# Designing a minibinder for an NGN domain-containing protein

The target is an NGN domain-containing protein from Ethanoligenens harbinense.

Target sequence: MSMYVLQVLSGAEKDVRAALLDQGIPAYAPEENRQIRSGGIWQTRPYLLFGGYVFVVVGNVCAMYYRIRRVPGVLRWLELHAGDATALLPDEEALIRRIGSQTFESHVRQLAGDTFEPVDGPLKEYADAGVRILYNRRQRRAFVFEPLSMMHNRCLRMSFTLIK

Starting binder: SKKEKNKKFFKLFKKAFKFDDDDDDDDDVERIFEEDISEGMSDDDLKEFLKYAKKEGVKNIDELIIKSNDFLDEKEKKEKQ

Computed backbone of the complex, before any changes:
Amino acid sequence: MSMYVLQVLSGAEKDVRAALLDQGIPAYAPEENRQIRSGGIWQTRPYLLFGGYVFVVVGNVCAMYYRIRRVPGVLRWLELHAGDATALLPDEEALIRRIGSQTFESHVRQLAGDTFEPVDGPLKEYADAGVRILYNRRQRRAFVFEPLSMMHNRCLRMSFTLIK
Amino acid sequence: SKKEKNKKFFKLFKKAFKFDDDDDDDDDVERIFEEDISEGMSDDDLKEFLKYAKKEGVKNIDELIIKSNDFLDEKEKKEKQ
């Protein structure tokens, strides 16, 4: 059993996940509770971390290839090499399983100066994995560089709340 | 409109500054600039910020984020007087 990435129609992520789960296929569409500033007031709303993508767990890609491709909203299997769907690394799969288990909010403590320490939530998961993270305090946004090895040169935009 | 203005400012920014590791993070730097840094500023503030960042000798995206917060903090301090 390995985890793979499906590219799906934007906006169809939850429907694709539900259809896969109805077939007994484990699937994840990780979300965060994102800090949104509107009218000078901060509010929290759920946002997909990986818009346009769904993670799926299968034992045999060849046996499942067309069955999953036929799910409404699925565009393709993500591949690093043509014709060979690429599995996530085991540590990446475990991380996706954890952050995809429910909708989390990340909390961050500001240390001396402009240094930051993630305390919990999906940002803590990426920090513990040794991924490079930049923090914008005023926008309550963090940028996670290369969150998955197969998505190199991609920055994941995440939210956080400062705590004491 | 605003998206095109942000792209215009980013192009001016890229030409005015020589980032050390541009080729690895270029799309991410552009996204952070367009969607995060410039969204927090008016057009006038952004022009003023670019002058400030140039004077401060900003060399990478880390410093750009830090200086954008410093710039806005100082501006809020003046407006409260």
């Amino acid at each position: 059993m390995s985890m793979y990435v499906l590219q799906v129609l934007s906006g169809a992520e939850k429907d694709v996940r539900a259809a896969l789960l109805d077939q007994g296929i484990p699937a994840y569409a990780p979300e965060e509770n994102r800090q949104i500033r509107s009218g000078g007031i901060w509010q929290t709303r759920p946002y997909l971390l990986f818009g346009g993508y769904v993670f799926v767990v299968v034992g045999n890609v060849c046996a499942m290839y067309y069955r999953i491709r036929r799910v409404p909203g699925v565009l393709r299997w993500l591949e690093l090499h043509a014709g060979d769907a690429t599995a996530l690394l085991p540590d990446e799969e475990a991380l996706i399983r954890r952050i995809g288990s429910q909708t989390f909010e990340s909390h961050v403590r500001q240390l001396a100066g402009d240094t930051f320490e993630p305390v919990d939530g999906p940002l803590k998961e990426y920090a513990d994995a040794g991924v490079r993270i930049l923090y914008n305090r005023r926008q309550r946004r963090a940028f996670v560089f290369e969150p998955l090895s197969m998505m190199h040169n991609r920055c994941l935009r995440m939210s956080f709340t400062l705590i004491k | 409109s605003k998206k095109e203005k942000n792209k215009k400012f980013f192009k001016l920014f890229k030409k005015a500054f020589k980032f050390d590791d541009d080729d690895d993070d270029d799309d991410d730097v552009e996204r952070i600039f367009e969607e995060d840094i410039s969204e927090g500023m008016s057009d006038d503030d952004l022009k003023e910020f670019l002058k400030y960042a140039k004077k401060e000798g900003v060399k990478n995206i880390d410093e750009l984020i830090i200086k954008s917060n410093d710039f806005l903090d100082e501006k809020e301090k003046k407006e409260k007087q």

All structures and binding effects described here are computed, and none has been measured.

## Asp62→Phe and Glu76→Tyr

Q: The starting binder is the reference, the best design so far. Its Asp62 forms a salt bridge with target Arg132 and rests against Leu134, while its Glu76 pairs with target Arg138. What happens if both become aromatic?

A: The mutations are predicted to be very harmful. The candidate has no reliable pose, plausibly because neutral rings cannot replace the two salt bridges.

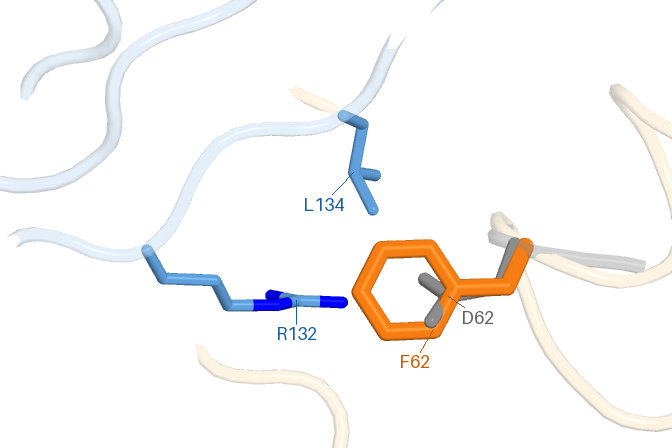
Asp62→Phe on the reference pose near Arg132 and Leu134, with the old side chain gray, the new one orange and target residues blue. These views use one predicted model apiece and draw its polar contacts as dashes; some don't hold up in repeat predictions, and the text doesn't count them.

## Asp28→Tyr and Asn69→Tyr

Q: Binder Asp28 touches target Phe145 and Cys155, hydrogen-bonding to the latter's backbone. Binder Asn69 hydrogen-bonds to target Asn136 and the Arg138 backbone. Can tyrosines serve instead?

A: Computed binding goes far down. No convincing complex emerges, and long rings probably cannot reproduce these short-range hydrogen bonds.

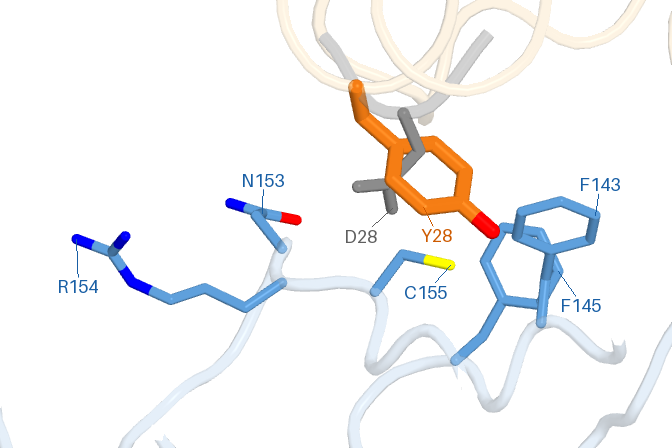
Asp28→Tyr on the reference pose near target Phe145 and Cys155.

## Asp36→Gln and Asn69→Glu

Q: Binder Asp36 and Asn69 both hydrogen-bond to target Asn136, and Asp36 also touches Gln139 and Phe143. What if both lengthen and the charge moves to position 69?

A: By the model, this candidate is much less likely to bind. Its placement is uncertain. Position 36 may need its charge, and glutamate lacks the amide with which Asn69 can donate hydrogen bonds.

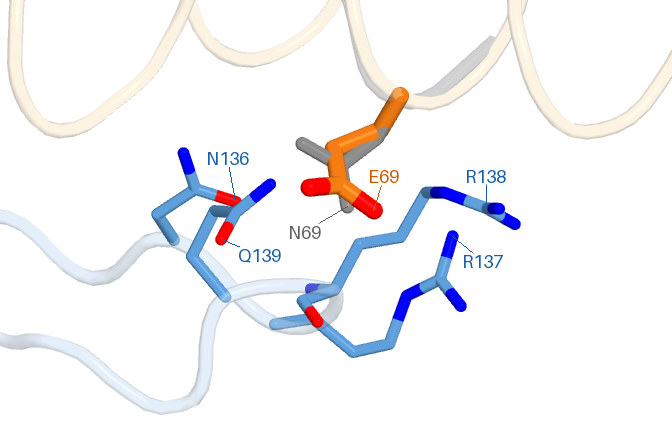
Asn69→Glu on the reference pose near target Asn136 and Arg138.

## Ile32→Leu and Asp36→Leu

Q: Binder Ile32 and Asp36 both lie against target Phe143. Do two leucines suit that ring?

A: The candidate is far inferior by the score and finds no dependable pose. Leucine at 36 cannot keep the side-chain hydrogen bond to target Asn136, though the altered branching at 32 could also matter.

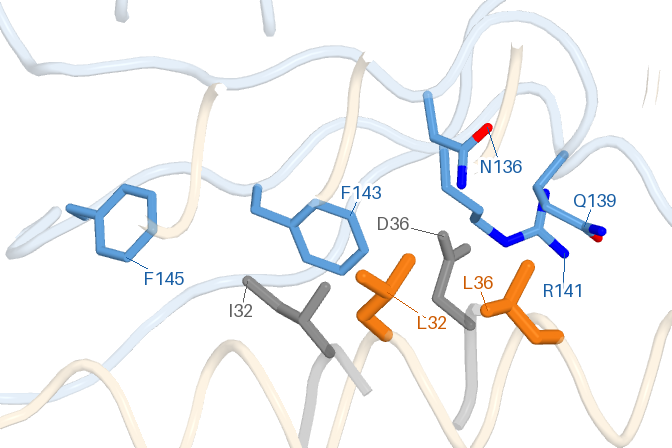
Ile32→Leu and Asp36→Leu on the reference pose near target Asn136 and Phe143.

## Ile65→Tyr and Glu76→Asp

Q: Binder Ile65 packs against target Leu134 and Asn136, and binder Glu76 reaches target Arg138. What follows from enlarging the first and shortening the second?

A: Computed binding goes down steeply, and the model cannot place the binder with confidence. Tyrosine may crowd the target's strand, while aspartate may fall short of the arginine.

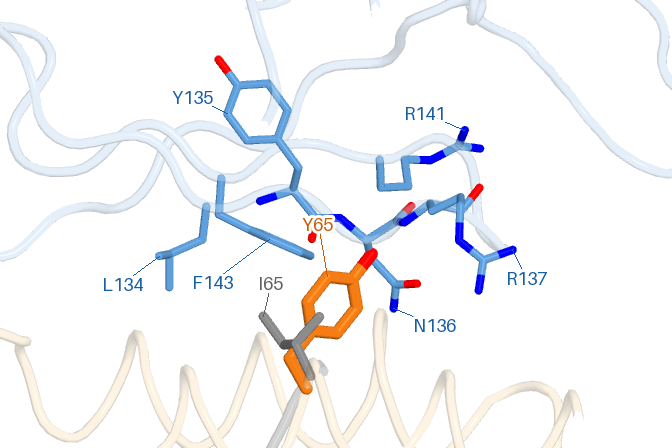
Ile65→Tyr on the reference pose near target Leu134 and Asn136.

## Ile32→Ala and Asp62→Glu

Q: Binder Ile32 covers target Phe143, and binder Asp62 pairs with target Arg132. How do a smaller hydrophobic residue and a longer acid fare?

A: Together they are predicted to be very harmful, leaving no trustworthy pose. Alanine probably uncovers the ring, and glutamate may misplace the charge.

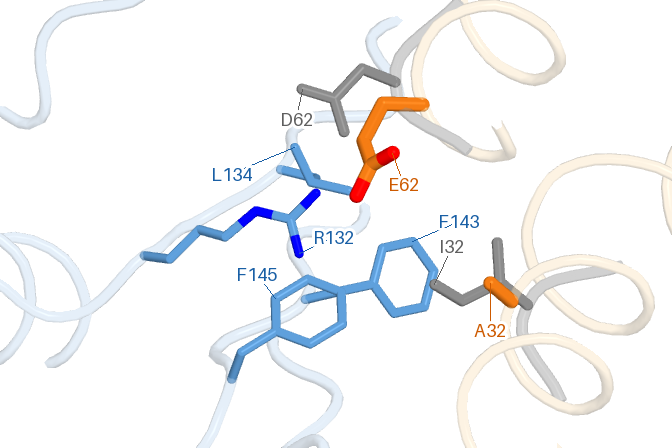
Ile32→Ala and Asp62→Glu on the reference pose near target Phe143 and Arg132.

## Asp28→Asn and Asp73→Met

Q: Binder Asp28 bonds to the backbone of target Cys155, and binder Asp73 forms salt bridges with target Arg137 and Arg138. Can neutral residues stand in?

A: The model finds the candidate far less likely to bind and settles on no clear pose. Losing the partner of two arginines is a likely cause, and asparagine may also be a weaker hydrogen-bond acceptor at 28.

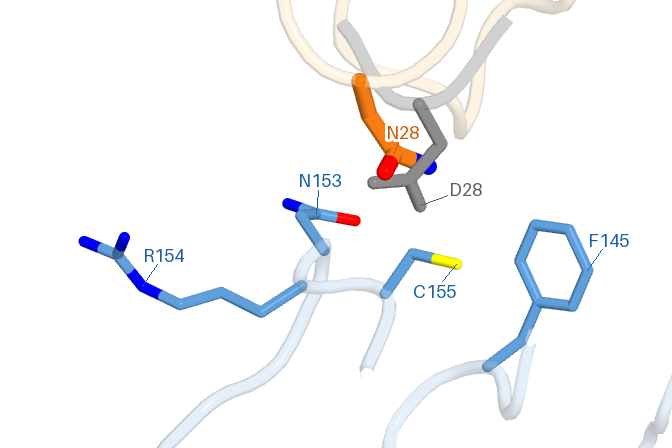
Asp28→Asn on the reference pose near target Phe145 and Cys155.

## Asp28→Trp and Asp36→Glu

Q: Binder Asp28 meets target Phe145 and Cys155, while binder Asp36 meets target Asn136, Gln139 and Phe143. What do a large ring and a longer acid bring?

A: The candidate is inferior by the score. Trp28 touches Phe145 but loses Cys155. Glu36 keeps Asn136 and Phe143, leaves Gln139 and adds a salt bridge to target Arg157. Binder Asp25 and Ile32 gain contact with target Asn153 and Phe145, respectively. The lost backbone hydrogen bond may outweigh these gains.

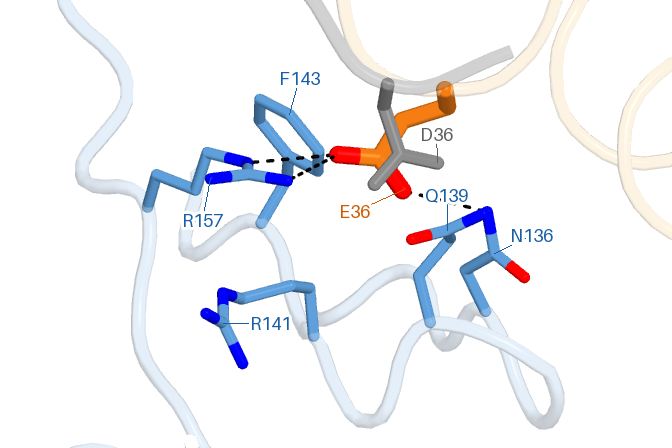
Asp36→Glu near target Asn136, Phe143 and Arg157.

## Asp25→Thr and Glu76→Ala

Q: Binder Asp25, in a loop, only grazes target Phe145, whereas binder Glu76 pairs with target Arg138. Are these acids dispensable?

A: Computed binding goes sharply down, with no credible pose. The missing salt bridge is the likelier cause, although both mutations remove negative charge from a binder facing an arginine-rich surface.

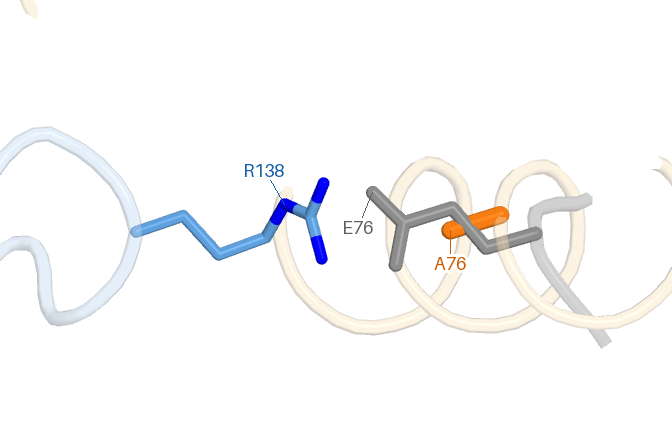
Glu76→Ala on the reference pose near target Arg138.

## Asp36→Arg and Asn69→Gln

Q: Binder Asp36 and Asn69 share target Asn136 as a hydrogen-bond partner. What if one turns positive and the other lengthens?

A: The pair is predicted to be highly harmful, and the pose is unresolved. Arg36 may be repelled by nearby target arginines, and Gln69 may overshoot the asparagine's partners.

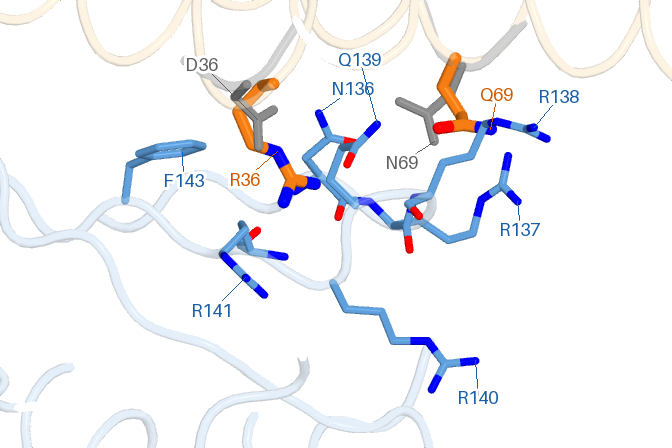
Asp36→Arg and Asn69→Gln on the reference pose near target Asn136, Arg138 and Arg141.

## Gly40→Glu and Ile65→Val

Q: Binder Gly40 just brushes target Gln139, and binder Ile65 sits against target Leu134 and Asn136. What comes of adding an acid and trimming a methyl group?

A: Computed binding goes up, and this candidate becomes the reference. Glu40 hydrogen-bonds to Gln139 and forms salt bridges with target Arg37 and Arg138, while Val65 keeps both earlier contacts. Binder Ile32 gains target Phe145, and binder Glu39 gains Gln139. The new acid plausibly complements the basic surface, but its effect cannot be separated from the valine's.

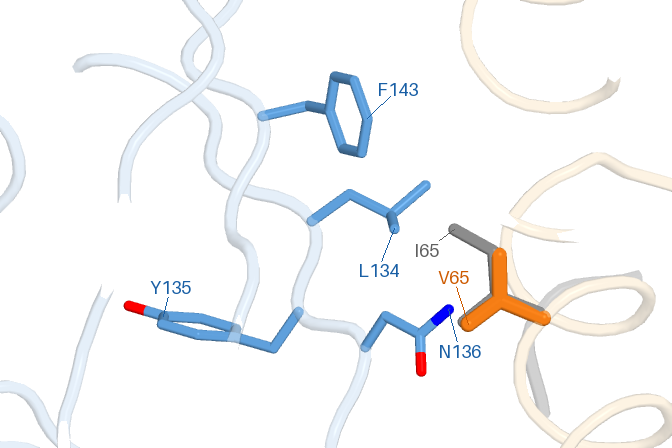
Ile65→Val near target Leu134 and Asn136.

## Glu40→Lys and Glu76→Leu

Q: Binder Glu40 and Glu76 both pair with target Arg138, and Glu40 also reaches target Arg37 and Gln139. How do a base and a hydrophobic residue compare?

A: By the score, they are greatly inferior. The binder adopts another pose, where Lys40 scarcely meets target Leu134 and Leu76 has no lasting contact. Removing two partners of Arg138 probably undermines the original arrangement.

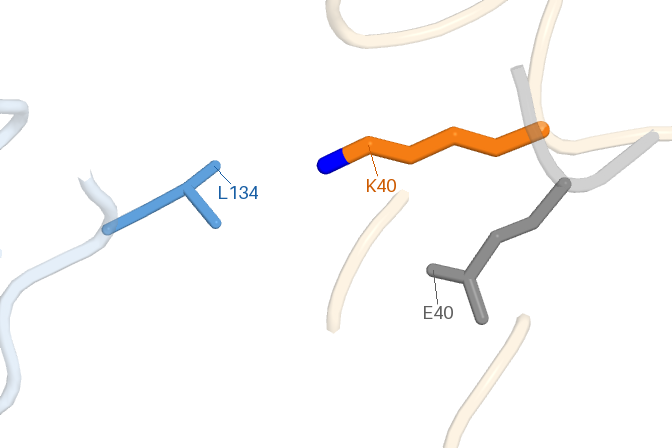
Glu40→Lys near target Leu134, with the old binder laid onto the new pose.

## Asp62→Asn and Leu72→Asn

Q: Binder Asp62 meets target Arg132 and Leu134, and binder Leu72 lies along target Arg138. Can asparagine fill both roles?

A: This candidate is much less likely to bind, by the model, and has no well-defined pose. The amides resemble the old residues in shape but presumably supply neither the charge at 62 nor the nonpolar surface at 72.

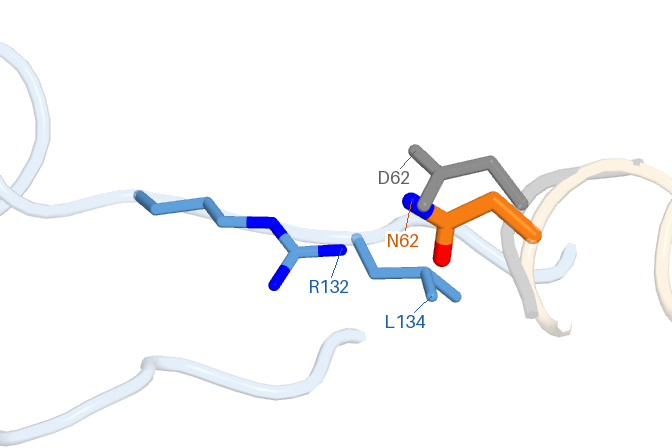
Asp62→Asn on the reference pose near target Arg132 and Leu134.

## Asp26→Glu and Asp36→Glu

Q: Binder Asp26 has no persistent target contact, while binder Asp36 bonds to target Asn136 and touches Gln139 and Phe143. What if both acids grow by one carbon?

A: The mutations are predicted to be helpful, and both enter the reference. Glu26 still lacks a stable contact. Glu36 keeps Asn136 and Phe143 and trades Gln139 for a salt bridge with target Arg157. Binder Asp24 gains target Phe145 and binder Ile32 gains target Leu134, while binder Glu39 loses Gln139 and binder Glu40 loses both salt bridges.

The longer reach at 36 is the likeliest explanation, though it is not isolated. The same salt bridge appears in the Trp28 candidate, which suggests that tryptophan is the liability there.

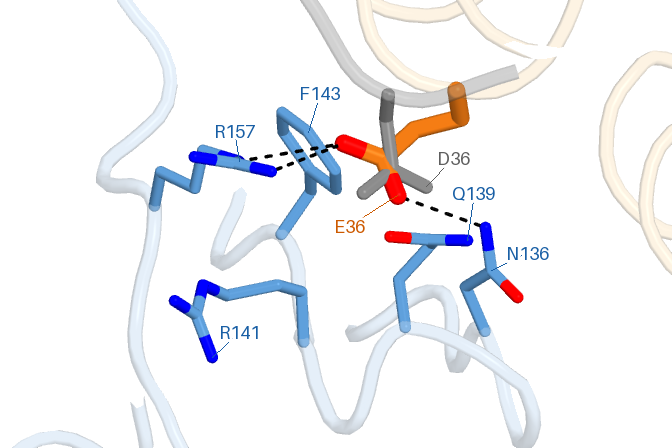
Asp36→Glu near target Asn136, Phe143 and Arg157.

## Asp28→Lys and Leu72→Ile

Q: Binder Asp28 bonds to the target's Cys155 backbone, and binder Leu72 rests on target Arg138. What do a charge reversal and a change in branching do?

A: Computed binding goes a long way down. The pose changes, with Lys28 hydrogen-bonding to the backbone of target Gly51 and sitting near the like-charged Arg154. Ile72 still touches Arg138, so the lysine is the stronger suspect.

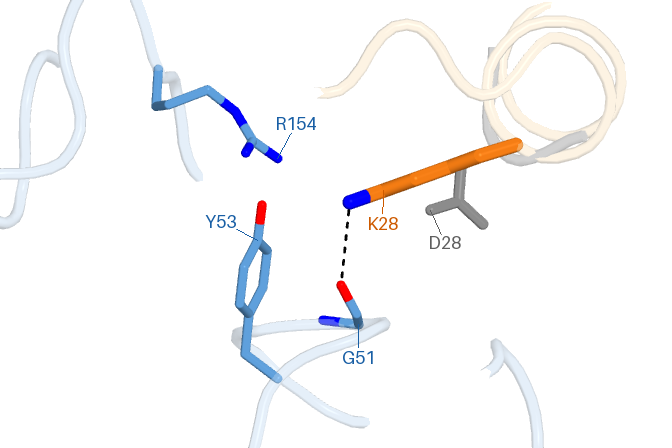
Asp28→Lys near target Gly51 and Arg154, with the old binder laid onto the new pose.

## Asp62→Glu and Val65→Ile

Q: Binder Asp62 and Val65 both touch target Leu134, with Asp62 also engaging Arg132 and Val65 meeting Asn136. Is there room for an extra carbon in each?

A: The candidate is far inferior by the score and lacks a reliable pose. The starting binder accommodates Ile65, and the other Glu62 candidate also loses its pose, so the acid's length at 62 probably matters.

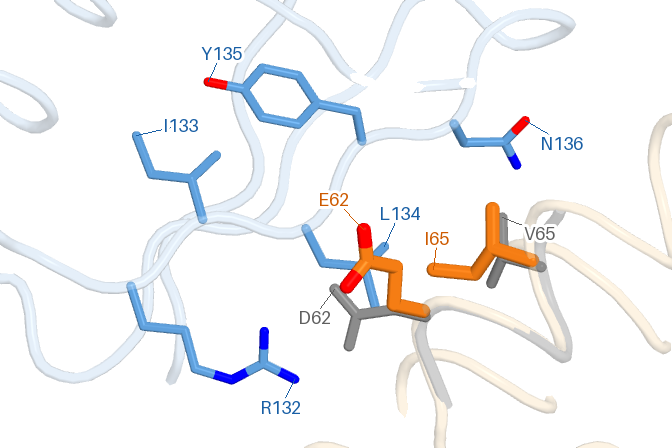
Asp62→Glu and Val65→Ile on the reference pose near target Arg132, Leu134 and Asn136.

## Ile61→Leu and Leu72→Ile

Q: Binder Ile61 contacts target Leu134, and binder Leu72 contacts target Arg138. What happens when each becomes its isomer?

A: The swap is predicted to be harmless but brings no clear gain, so the reference stays. Both contacts persist, suggesting that nonpolar bulk matters more here than branching. This also points to Lys28 as the problem in the earlier Ile72 candidate.

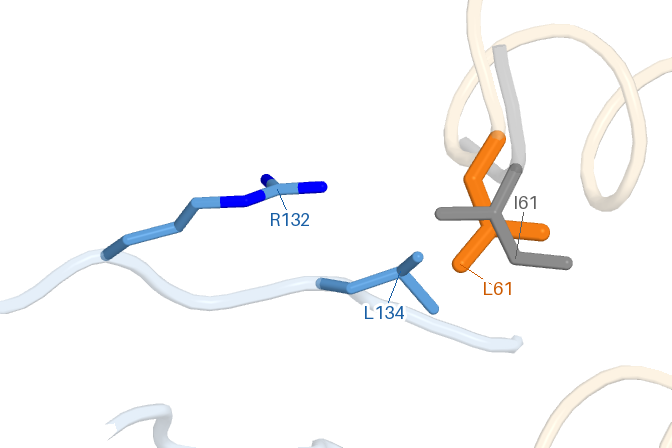
Ile61→Leu near target Arg132 and Leu134.

## What this target wants

The best design carries Asp26→Glu, Asp36→Glu, Gly40→Glu and Ile65→Val. It is far superior to the start by the score, and its predicted interface is confident.

Final binder: SKKEKNKKFFKLFKKAFKFDDDDDDEDDVERIFEEEISEEMSDDDLKEFLKYAKKEGVKNIDELVIKSNDFLDEKEKKEKQ

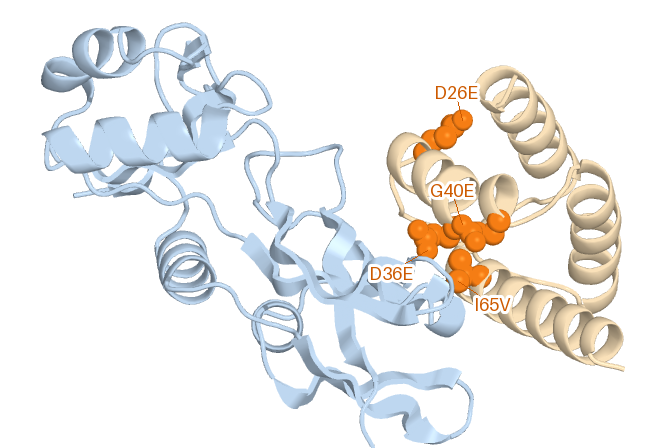
The final complex, with the target pale blue, the binder pale orange and the mutated side chains as orange spheres.

The predictions favor a small hydrophobic core surrounded by acids, presented by the binder's second and fourth helices. Binder Ile32 covers target Leu134, Phe143 and Phe145, while isoleucine or leucine at 61 and valine at 65 also meet Leu134. Either leucine or isoleucine at 72 suits target Arg138.

Among the acids, binder Asp24 and Asp62 pair with target Arg132, Glu35 and Glu36 with Arg157, Asp73 with Arg137 and Arg138, and Glu76 with Arg138. Length appears to count, with aspartate favored at 62 and glutamate at 36 and 76. Binder Asp28 and Asn69 offer short polar side chains to the target's backbone, and binder Glu40 hydrogen-bonds to target Gln139.

Because the mutations come in pairs, preferences at single positions remain inferences. Overall, the predictions argue against neutralizing or reversing the interface acids, placing aromatic rings at 28, 62, 65, 69 or 76, lengthening Asn69, and shrinking Ile32.